# Redesigning an antibody Fv against a putative nucleic acid-binding protein

The target is a putative nucleic acid-binding protein from Aurantimonadaceae.

Target (residues named without a prefix): MDGPTIYLDTNVLIALVEPVAPLTPNQRVFVEQIDAGALIAVTSEIALAECLVKPLTDAVAHTVRAYYALFASQSWLAVMSVSRAVLVEAAALRAAHRMALPDAIHVASARLAEASAFVTDDRRLPVPAVEKLGWSDMPVIR

Starting Fv (heavy chain H: and light chain L:, each numbered sequentially): VH: DVQLQESGPSLVKPSQTLSLTCSVTGDTDKVKSASWIRKFPGNRLEYMGFVLESGDTQYNPSLKSRISITRDTSKNQYYLDLNSVTTEDTATYYCANVRLNYWGQGTLVTVSA VL: DIVLTQSPATLSVTPGNSVSLSCRASQSVSNRLHWYQQKSHESPRLLIKYASTLESGIPSRFSGSGSGTDFTLSINSVETEDFGMYFCQQSKTLNRTFGGGTKLEIK

The predicted pose of the binder on its target:
């Protein structure tokens, strides 16, 4: 894979697998940039745990299978393990900032992946050393 | 296997438009978007930009006023237009996929009066 | 623009010996640094991606190391087919840039 790495939070993955609206033009360009290999999408294994809660609760088996397929090694999404290094970084982030542990694991994962951007609509989430981009107002990455 | 091949004139006069075609054959699903790269005399490489399957583009800022990269998905062809050329645009021009792991053979374009 | 500076410009080596080629970035590119070989009258060939990952089909005598701003391509026991140009390339930004190249030639 050859391109800038872009970290996707759980809500972005949910928007892609369980859309409630058509993608905006800029979101469509972003997805195409990933498909072409111009950008590389990355997330954490913790996102799988977060994605699965609602479809398991609602007993929607095909959605559960879609998330398993998305997180599989042949998928376009690169998935980081929640390693000791990630957990140590997450602890440092929590010591320096007010954030919940899941958020700290996401931010730590993006930092250790050396992501060029972190995509989230959470305006309050601190993401030190990584550019934060909104999903709902996604720019065209140039 | 996939093959990319550049074609177009080898000689272009200053102030004219340099126009090249990249034709993709074989396993064309491996190249759904394309990049253009050029190599100057003296072996310096310059990334020029890319076009996606949708037609969306990204250009090297140094070229953005003169460059157009387009495609025809029905023909598996990609096009480079570089306007207002000078002798400084003399180079070997390559097309490649966006990942830069499949390259054409390159075509030398000389810009000369 | 991210400037990549390769050194030396020319490296002369006797086949069988090992060499290291340097690439230095003007700012951090993390691990988004790739290495290409270009032999005379050929197109560039990807050797190493993401600083240290060998591309499929590339001999194991090629290896890469480094991160951030300083990167090295190593060729263990150079073979006669290895002579040619070597370029580094960064993909930290969509506007990719290449280094000026190192010519590997027979001593």
């Amino acid at each position: 894979m050859d391109g800038p790495t872009i970290y996707l939070d759980t809500n972005v993955l949910i928007a892609l697998v369980e859309p409630v609206a058509p993608l905006t033009p800029n979101q469509r360009v972003f997805v195409e940039q990933i498909d072409a290999g111009a950008l590389i999408a990355v997330t954490s294994e913790i996102a799988l745990a977060e994605c699965l809660v609602k479809p398991l609760t609602d007993a929607v088996a095909h959605t559960v299978r879609a998330y398993y397929a998305l997180f599989a090694s042949q998928s376009w999404l690169a998935v980081m393990s929640v390693s000791r290094a990630v957990l140590v970084e997450a602890a440092a982030l929590r010591a320096a900032h007010r954030m919940a542990l899941p958020d700290a694991i996401h931010v730590a994962s993006a930092r250790l992946a050396e992501a060029s951007a972190f995509v989230t609509d959470d305006r309050r989430l601190p993401v030190p050393a990584v550019e934060k981009l909104g999903w709902s107002d996604m720019p065209v990455i140039r | 296997d996939v093959q990319l091949q550049e074609s177009g004139p080898s000689l272009v006069k200053p102030s004219q438009t340099l126009s090249l075609t990249c034709s993709v054959t074989g396993d064309t699903d491996k190249v759904k978007s394309a990049s253009w790269i050029r190599k100057f005399p003296g072996n310096r490489l310059e990334y020029m930009g890319f076009v996606l399957e949708s037609g969306d583009t990204q250009y090297n800022p140094s070229l953005k006023s003169r460059i157009s990269i387009t495609r025809d998905t029905s023909k598996n062809q990609y096009y480079l237009d570089l306007n207002s050329v000078t002798t400084e645009d003399t180079a070997t021009y390559y097309c490649a996929n966006v990942r830069l792991n499949y390259w054409g053979q390159g075509t030398l374009v000389t810009v000369s009066a | 623009d991210i400037v990549l500076t390769q050194s030396p410009a020319t490296l002369s080596v006797t086949p069988g010996n090992s060499v290291s080629l340097s690439c230095r970035a003007s700012q951090s590119v993390s691990n988004r640094l790739h290495w290409y070989q270009q032999k005379s009258h050929e197109s560039p060939r990807l050797l190493i991606k993401y600083a240290s990952t060998l591309e499929s089909g590339i001999p194991s005598r090629f290896s890469g190391s480094g991160s951030g701003t300083d990167f090295t391509l190593s060729i263990n026991s150079v073979e006669t087919e290895d002579f040619g140009m070597y370029f580094c390339q960064q993909s930290k930004t969509l506007n990719r840039t290449f280094g000026g190249g190192t010519k590997l030639e027979i001593k």

All structures and binding effects here are model predictions, not experimental findings.

## Mutant 1

Problem: H:Asp56 in CDR-H2 rests against the target's Val29 and forms a salt bridge with Arg142. Is H:Asp56Gln expected to keep, gain or lose binding?

Solution: It is likely to keep it. Neutral glutamine retains only the Val29 contact, so the salt bridge seems dispensable. The starting design remains the reference, the best so far.

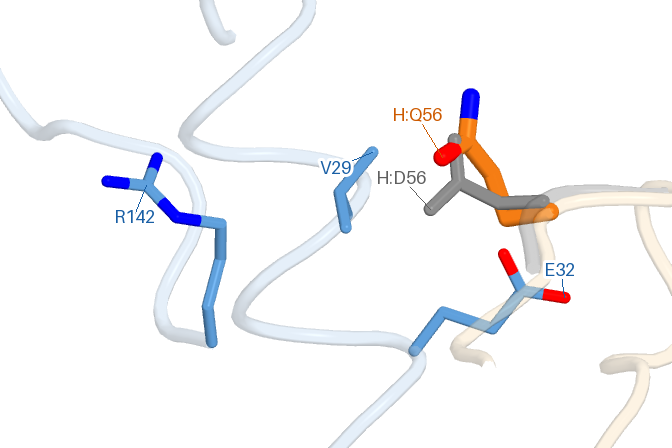
H:Asp56Gln with target Val29, Glu32 and Arg142, showing the old side chain in gray, the new in orange and the target's residues in blue. These views use one predicted model apiece and draw its polar contacts as dashes; some don't hold up in repeat predictions, and the text doesn't count them.

## Mutant 2

Problem: L:Ser28 has no lasting target contact, and L:Thr93 grazes Pro4. Is L:Ser28Arg with L:Thr93Val predicted to bind more poorly than the reference?

Solution: No, better, and both replacements are carried forward. Arginine forms a salt bridge with Glu114, which loses its hydrogen bond to L:Ser30, while valine still grazes Pro4. The charge pairing may help, but neither replacement is tested alone here.

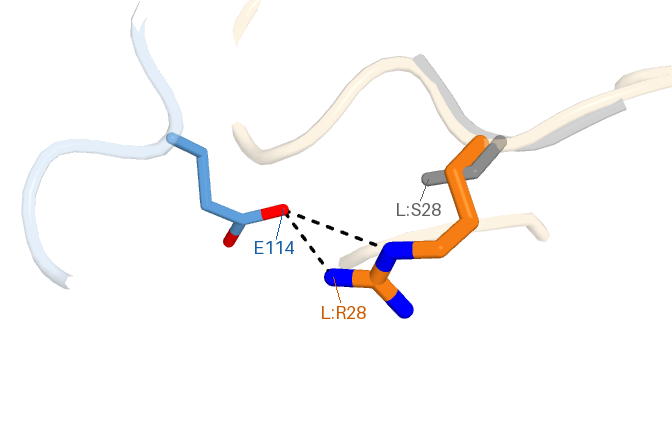
L:Ser28Arg with target Glu114.

## Mutant 3

Problem: H:Leu52 lies against the helical residues Glu32 and Gln33, and L:Gln89 brushes Asp2. Is predicted binding gained or reduced with H:Leu52Pro and L:Gln89Ala?

Solution: Reduced, so the reference stands. Alanine contacts Met1, but proline hardly reaches Glu32, and H:Asp56 leaves Val29. Looser packing on the helix is a plausible cause, though either replacement could contribute.

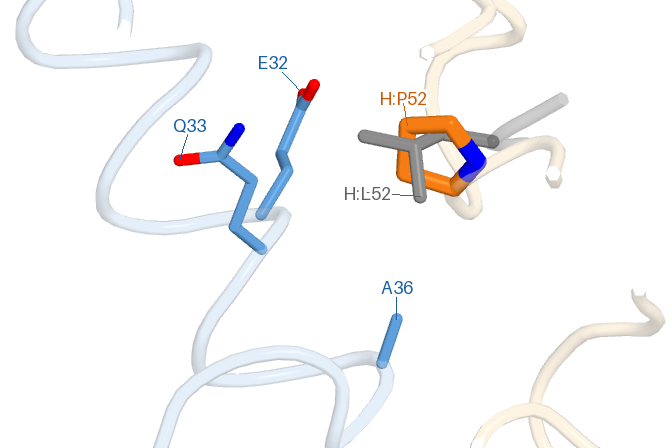
H:Leu52Pro with target Glu32, Gln33 and Ala36.

## Mutant 4

Problem: H:Gln58 leans on Arg142, and L:Gln89 brushes Asp2. Should we expect H:Gln58Trp with L:Gln89Lys to keep, gain or lose binding?

Solution: Probably to keep it, and neither is adopted. Tryptophan also leans on Arg142, and lysine forms a salt bridge with Asp2. L:Arg96 gains a hydrogen bond to the Ala38 backbone as L:Arg32 loses one to Gly3, so gains and losses may cancel.

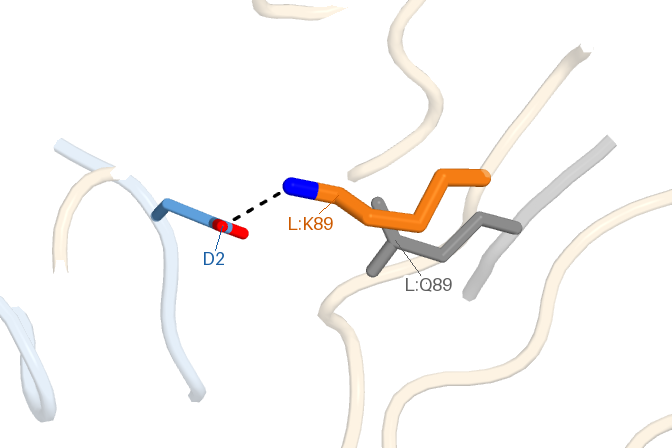
L:Gln89Lys with target Asp2.

## Mutant 5

Problem: L:Arg32 in CDR-L1 hydrogen-bonds to Thr5 and the Gly3 backbone. Is L:Arg32Lys a poorer binder than the reference in the model?

Solution: No, a better one, and it becomes the reference. Lysine keeps both bonds and the positive charge, so these contacts do not explain the gain. Its slimmer tip may fit more easily.

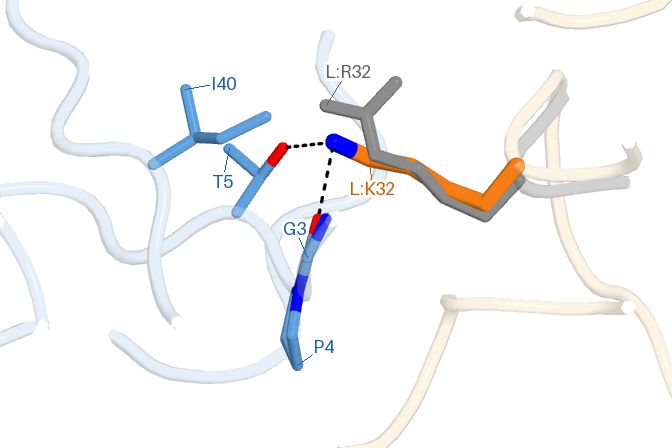
L:Arg32Lys with target Gly3, Pro4, Thr5 and Ile40.

## Mutant 6

Problem: H:Leu52 sits against Glu32 and Gln33. Is computed binding gained or reduced with H:Leu52Phe?

Solution: Greatly reduced, and leucine stays. Phenylalanine keeps both contacts and adds Ala36 and Ala38, yet touching more does not mean fitting better. The rigid ring may crowd the helix.

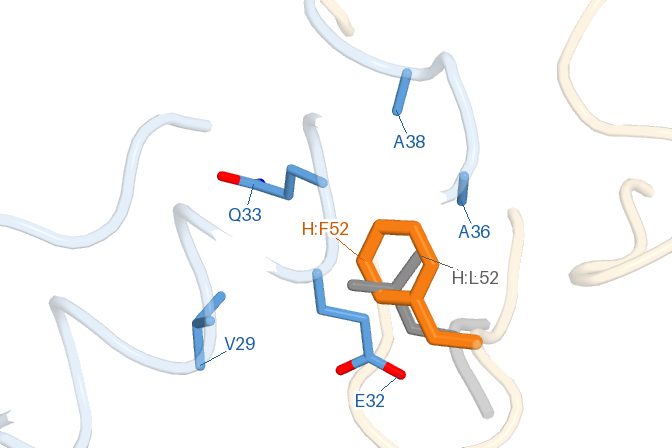
H:Leu52Phe with target Val29, Glu32, Gln33, Ala36 and Ala38.

## Mutant 7

Problem: H:Ser33 in CDR-H1 only skims Ala36. Is H:Ser33Ala expected to keep, gain or lose binding?

Solution: It is likely to gain, and alanine joins the reference. It too only skims Ala36, but neighboring H:Lys32 now contacts Ala36 and forms a salt bridge with Asp35, while H:Leu52 leaves Gln33. The benefit seems indirect, perhaps from a resettled loop.

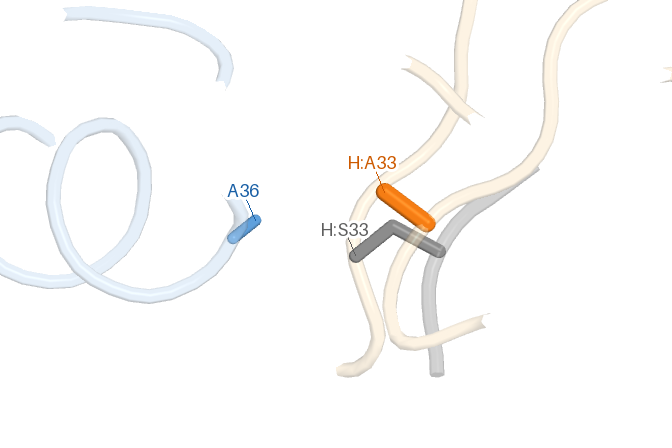
H:Ser33Ala with target Ala36.

## Mutant 8

Problem: L:Lys32 lies along Gly3 and Pro4, hydrogen-bonding to Thr5 and the Gly3 backbone. L:Arg96 bonds to the Asp2 backbone. Is L:Lys32Tyr with L:Arg96Lys predicted to be a poorer binder?

Solution: Yes, and both are discarded. Tyrosine holds only Thr5, and the new lysine merely brushes Met1. H:Arg99 gains a salt bridge with Asp2, but that apparently cannot offset the two lost backbone bonds.

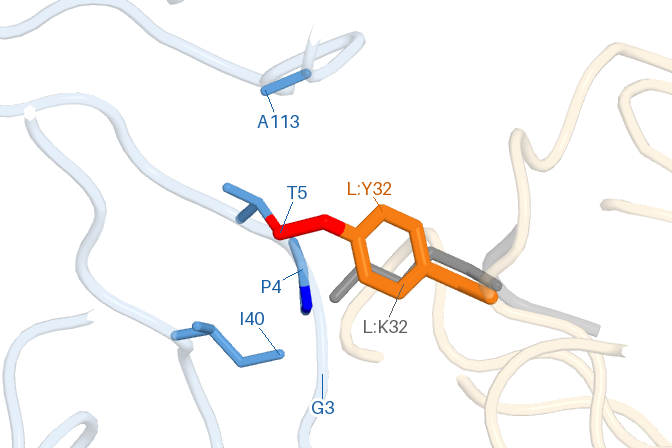
L:Lys32Tyr with target Gly3, Pro4, Thr5, Ile40 and Ala113.

## Mutant 9

Problem: H:Phe50 covers Ala38, while L:Ser91 in CDR-L3 hydrogen-bonds to Asp2 and touches Gly3. Is modelled binding gained or reduced with H:Phe50Ser and L:Ser91Phe?

Solution: Sharply reduced, so the reference stands. The new serine makes no stable contact, and the new phenylalanine presses on Asp2 and Gly3 without a hydrogen bond. Removing a hydrophobic contact and putting a ring against a carboxylate could both be costly.

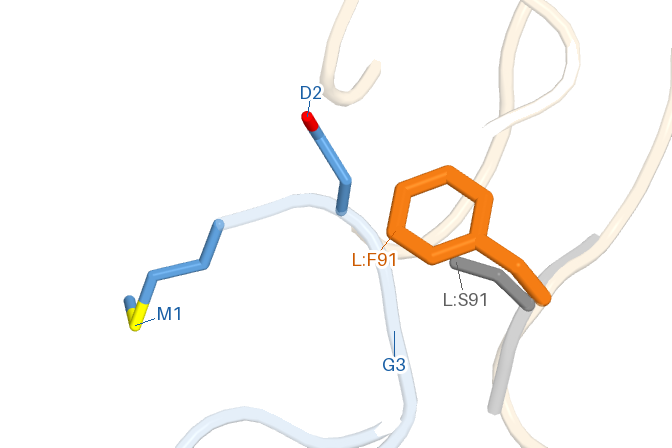
L:Ser91Phe with target Met1, Asp2 and Gly3.

## Mutant 10

Problem: L:His34 touches and hydrogen-bonds to Asp2. L:Leu94 nestles among Pro4, Ala38, Leu39, Ile141 and Arg142. Would L:His34Lys with L:Leu94Gln be expected to keep, gain or lose binding?

Solution: Likely to keep it, and neither is retained. Glutamine gives up Ala38 and Leu39 but bonds to the Ile141 backbone. Lysine and L:Arg96 both form salt bridges with Asp2, so polar gains may balance the lost packing.

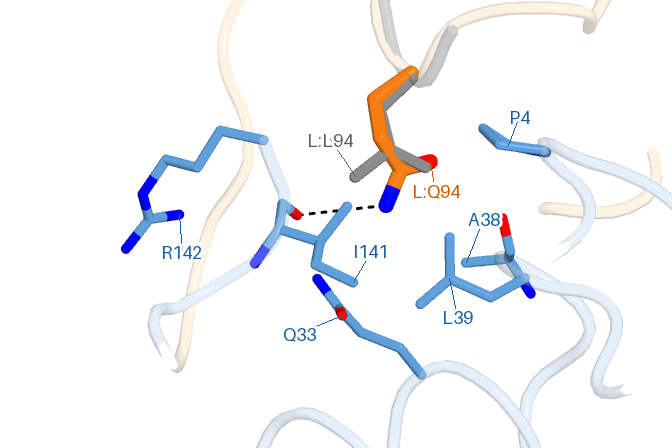
L:Leu94Gln with target Pro4, Gln33, Ala38, Leu39, Ile141 and Arg142.

## Mutant 11

Problem: H:Glu53 bonds to Glu32 through its own backbone. L:Tyr50 in CDR-L2 rests on Met1 and Asp2 and bonds to their backbones. Is H:Glu53Lys with L:Tyr50Asn a poorer predicted binder?

Solution: No, a better one, and both enter the reference. Lysine keeps the backbone bond and removes a negative charge near Glu32, though without a salt bridge. Asparagine bonds to both the backbone and side chain of Asp2, and H:Leu52 regains Gln33. Either replacement could supply the benefit.

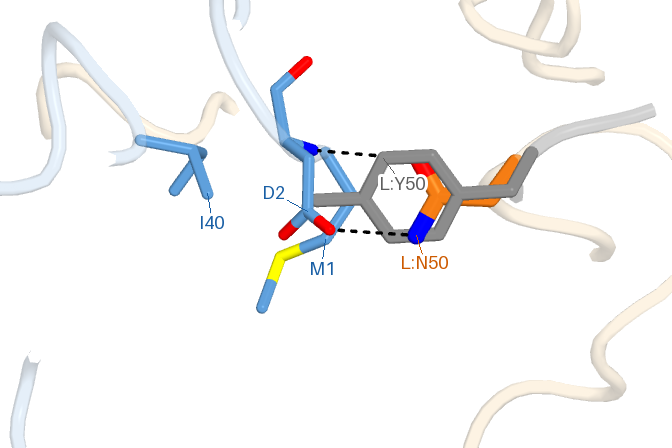
L:Tyr50Asn with target Met1, Asp2 and Ile40.

## Mutant 12

Problem: L:Asn50 touches and hydrogen-bonds to Asp2. Is predicted binding gained or reduced with L:Asn50Lys?

Solution: Neither; it is about unchanged, and asparagine stays. Lysine lies against Met1 instead, while L:His34 and L:Ser91 bond to the Asp2 side chain. Neighbors seem able to take over asparagine's role.

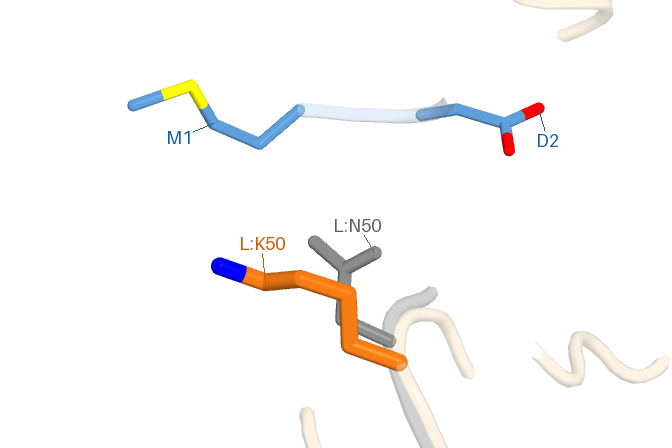
L:Asn50Lys with target Met1 and Asp2.

## Mutant 13

Problem: H:Phe50 covers Ala38, and the H:Lys53 backbone bonds to Glu32. Is H:Phe50Trp with H:Lys53Ile expected to keep, gain or lose binding?

Solution: It is likely to lose, so both are dropped. The larger ring contacts Gln33 instead of Ala38, and isoleucine keeps the backbone bond but carries no charge. The lost Ala38 contact or the lost charge could be responsible.

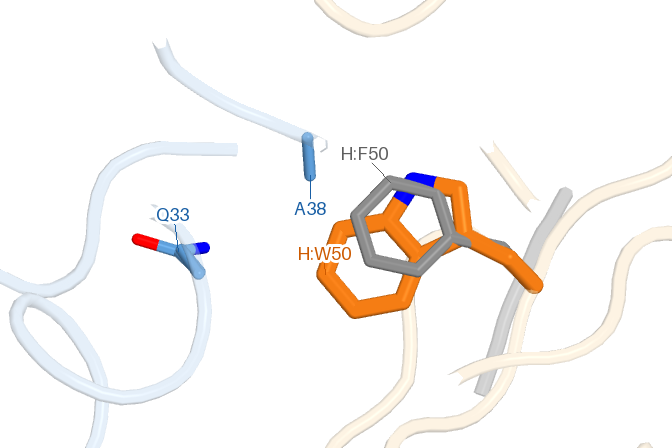
H:Phe50Trp with target Gln33 and Ala38.

## Mutant 14

Problem: H:Lys53 bonds to Glu32 through its backbone, and L:Arg28 forms a salt bridge with Glu114. Is H:Lys53Arg with L:Arg28Ser modelled as a poorer binder?

Solution: No, a roughly equivalent one, and the reference stands. H:Arg53 preserves both charge and backbone bond, while serine hardly reaches Glu114. That salt bridge therefore looks optional here, unless H:Arg53 masks its loss.

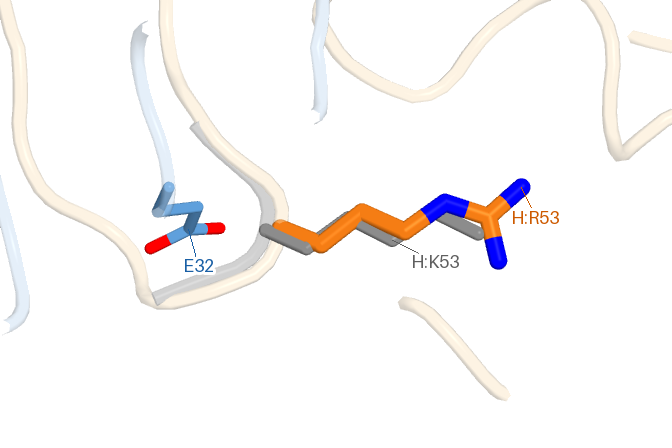
H:Lys53Arg with target Glu32.

## Mutant 15

Problem: L:Ser91 bonds to the Asp2 backbone, and L:Leu94 sits among Pro4, Ala38, Leu39, Ile141 and Arg142. Is computed binding gained or reduced with L:Ser91Arg and L:Leu94Glu?

Solution: Greatly reduced, and neither is kept. Arginine forms a salt bridge with Asp2 and presses on Gly3, but L:Ser91's backbone bond to Asp2 is gone, as is L:Asn50's. Glutamate touches only Arg142. Crowding near Asp2 and a charge unsuited to the largely nonpolar patch may both contribute.

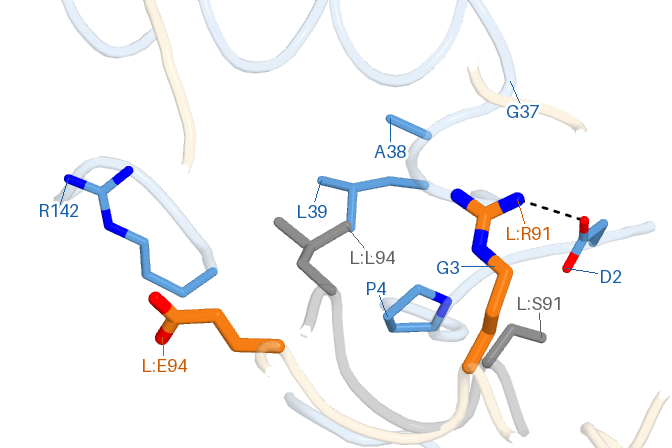
L:Ser91Arg and L:Leu94Glu with target Asp2, Gly3, Pro4, Gly37, Ala38, Leu39 and Arg142.

## Mutant 16

Problem: L:Val93 grazes Pro4. Is L:Val93Thr expected to keep, gain or lose binding?

Solution: It is likely to keep it, and valine stays. The similarly shaped threonine also grazes Pro4. This hints that L:Ser28Arg mattered more in mutant 2, although mutant 14 leaves that in doubt.

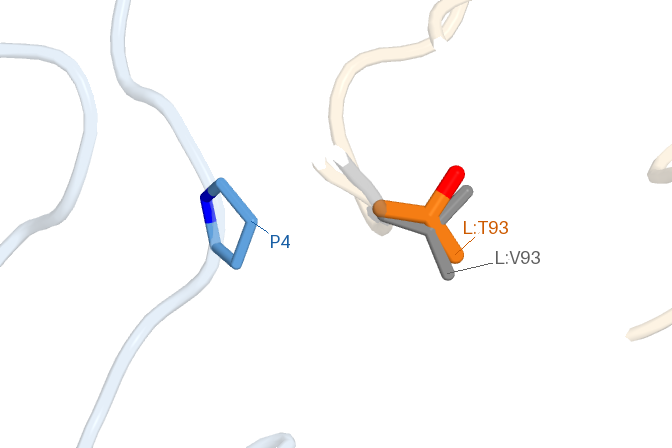
L:Val93Thr with target Pro4.

## What this target wants

The best design is mutant 11, with a confidently modelled interface and far better predicted binding than the start. It carries H:Ser33Ala, H:Glu53Lys, L:Ser28Arg, L:Arg32Lys, L:Tyr50Asn and L:Thr93Val.

Final Fv: VH: DVQLQESGPSLVKPSQTLSLTCSVTGDTDKVKAASWIRKFPGNRLEYMGFVLKSGDTQYNPSLKSRISITRDTSKNQYYLDLNSVTTEDTATYYCANVRLNYWGQGTLVTVSA VL: DIVLTQSPATLSVTPGNSVSLSCRASQRVSNKLHWYQQKSHESPRLLIKNASTLESGIPSRFSGSGSGTDFTLSINSVETEDFGMYFCQQSKVLNRTFGGGTKLEIK

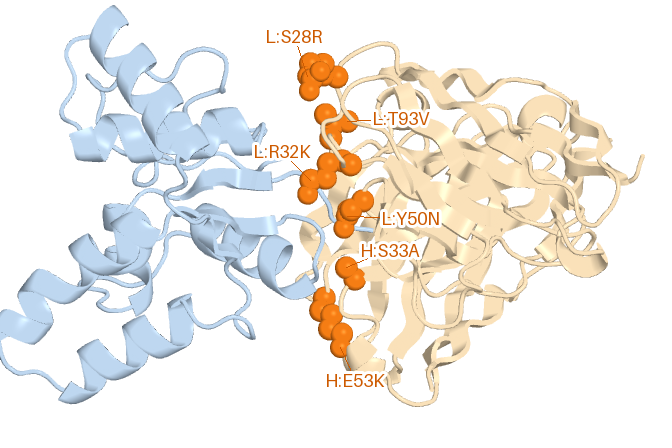
The final complex, with the target in pale blue, the binder in pale orange and side chains that differ from the start as orange spheres.

Along the target's N-terminus, from Met1 to Thr5, the predictions favor hydrogen-bonding partners: lysine at L:32, a small serine at L:91, and asparagine or lysine at L:50. Mutants that add a salt bridge to Asp2 do not reliably improve.

At the helix and following loop, they favor leucine at H:52 against Glu32 and Gln33, and phenylalanine at H:50 over Ala38. Alanine suits H:33, with H:Lys32 reaching Asp35, and a positive residue appears to suit H:53. L:Leu94 fills the patch between Pro4, Leu39 and Ile141, though glutamine is tolerated alongside L:His34Lys.

The clearest thing to avoid is phenylalanine at H:52. Evidence from paired replacements also argues against proline there, serine or tryptophan at H:50, tyrosine at L:32 with lysine at L:96, bulk at L:91 and glutamate at L:94.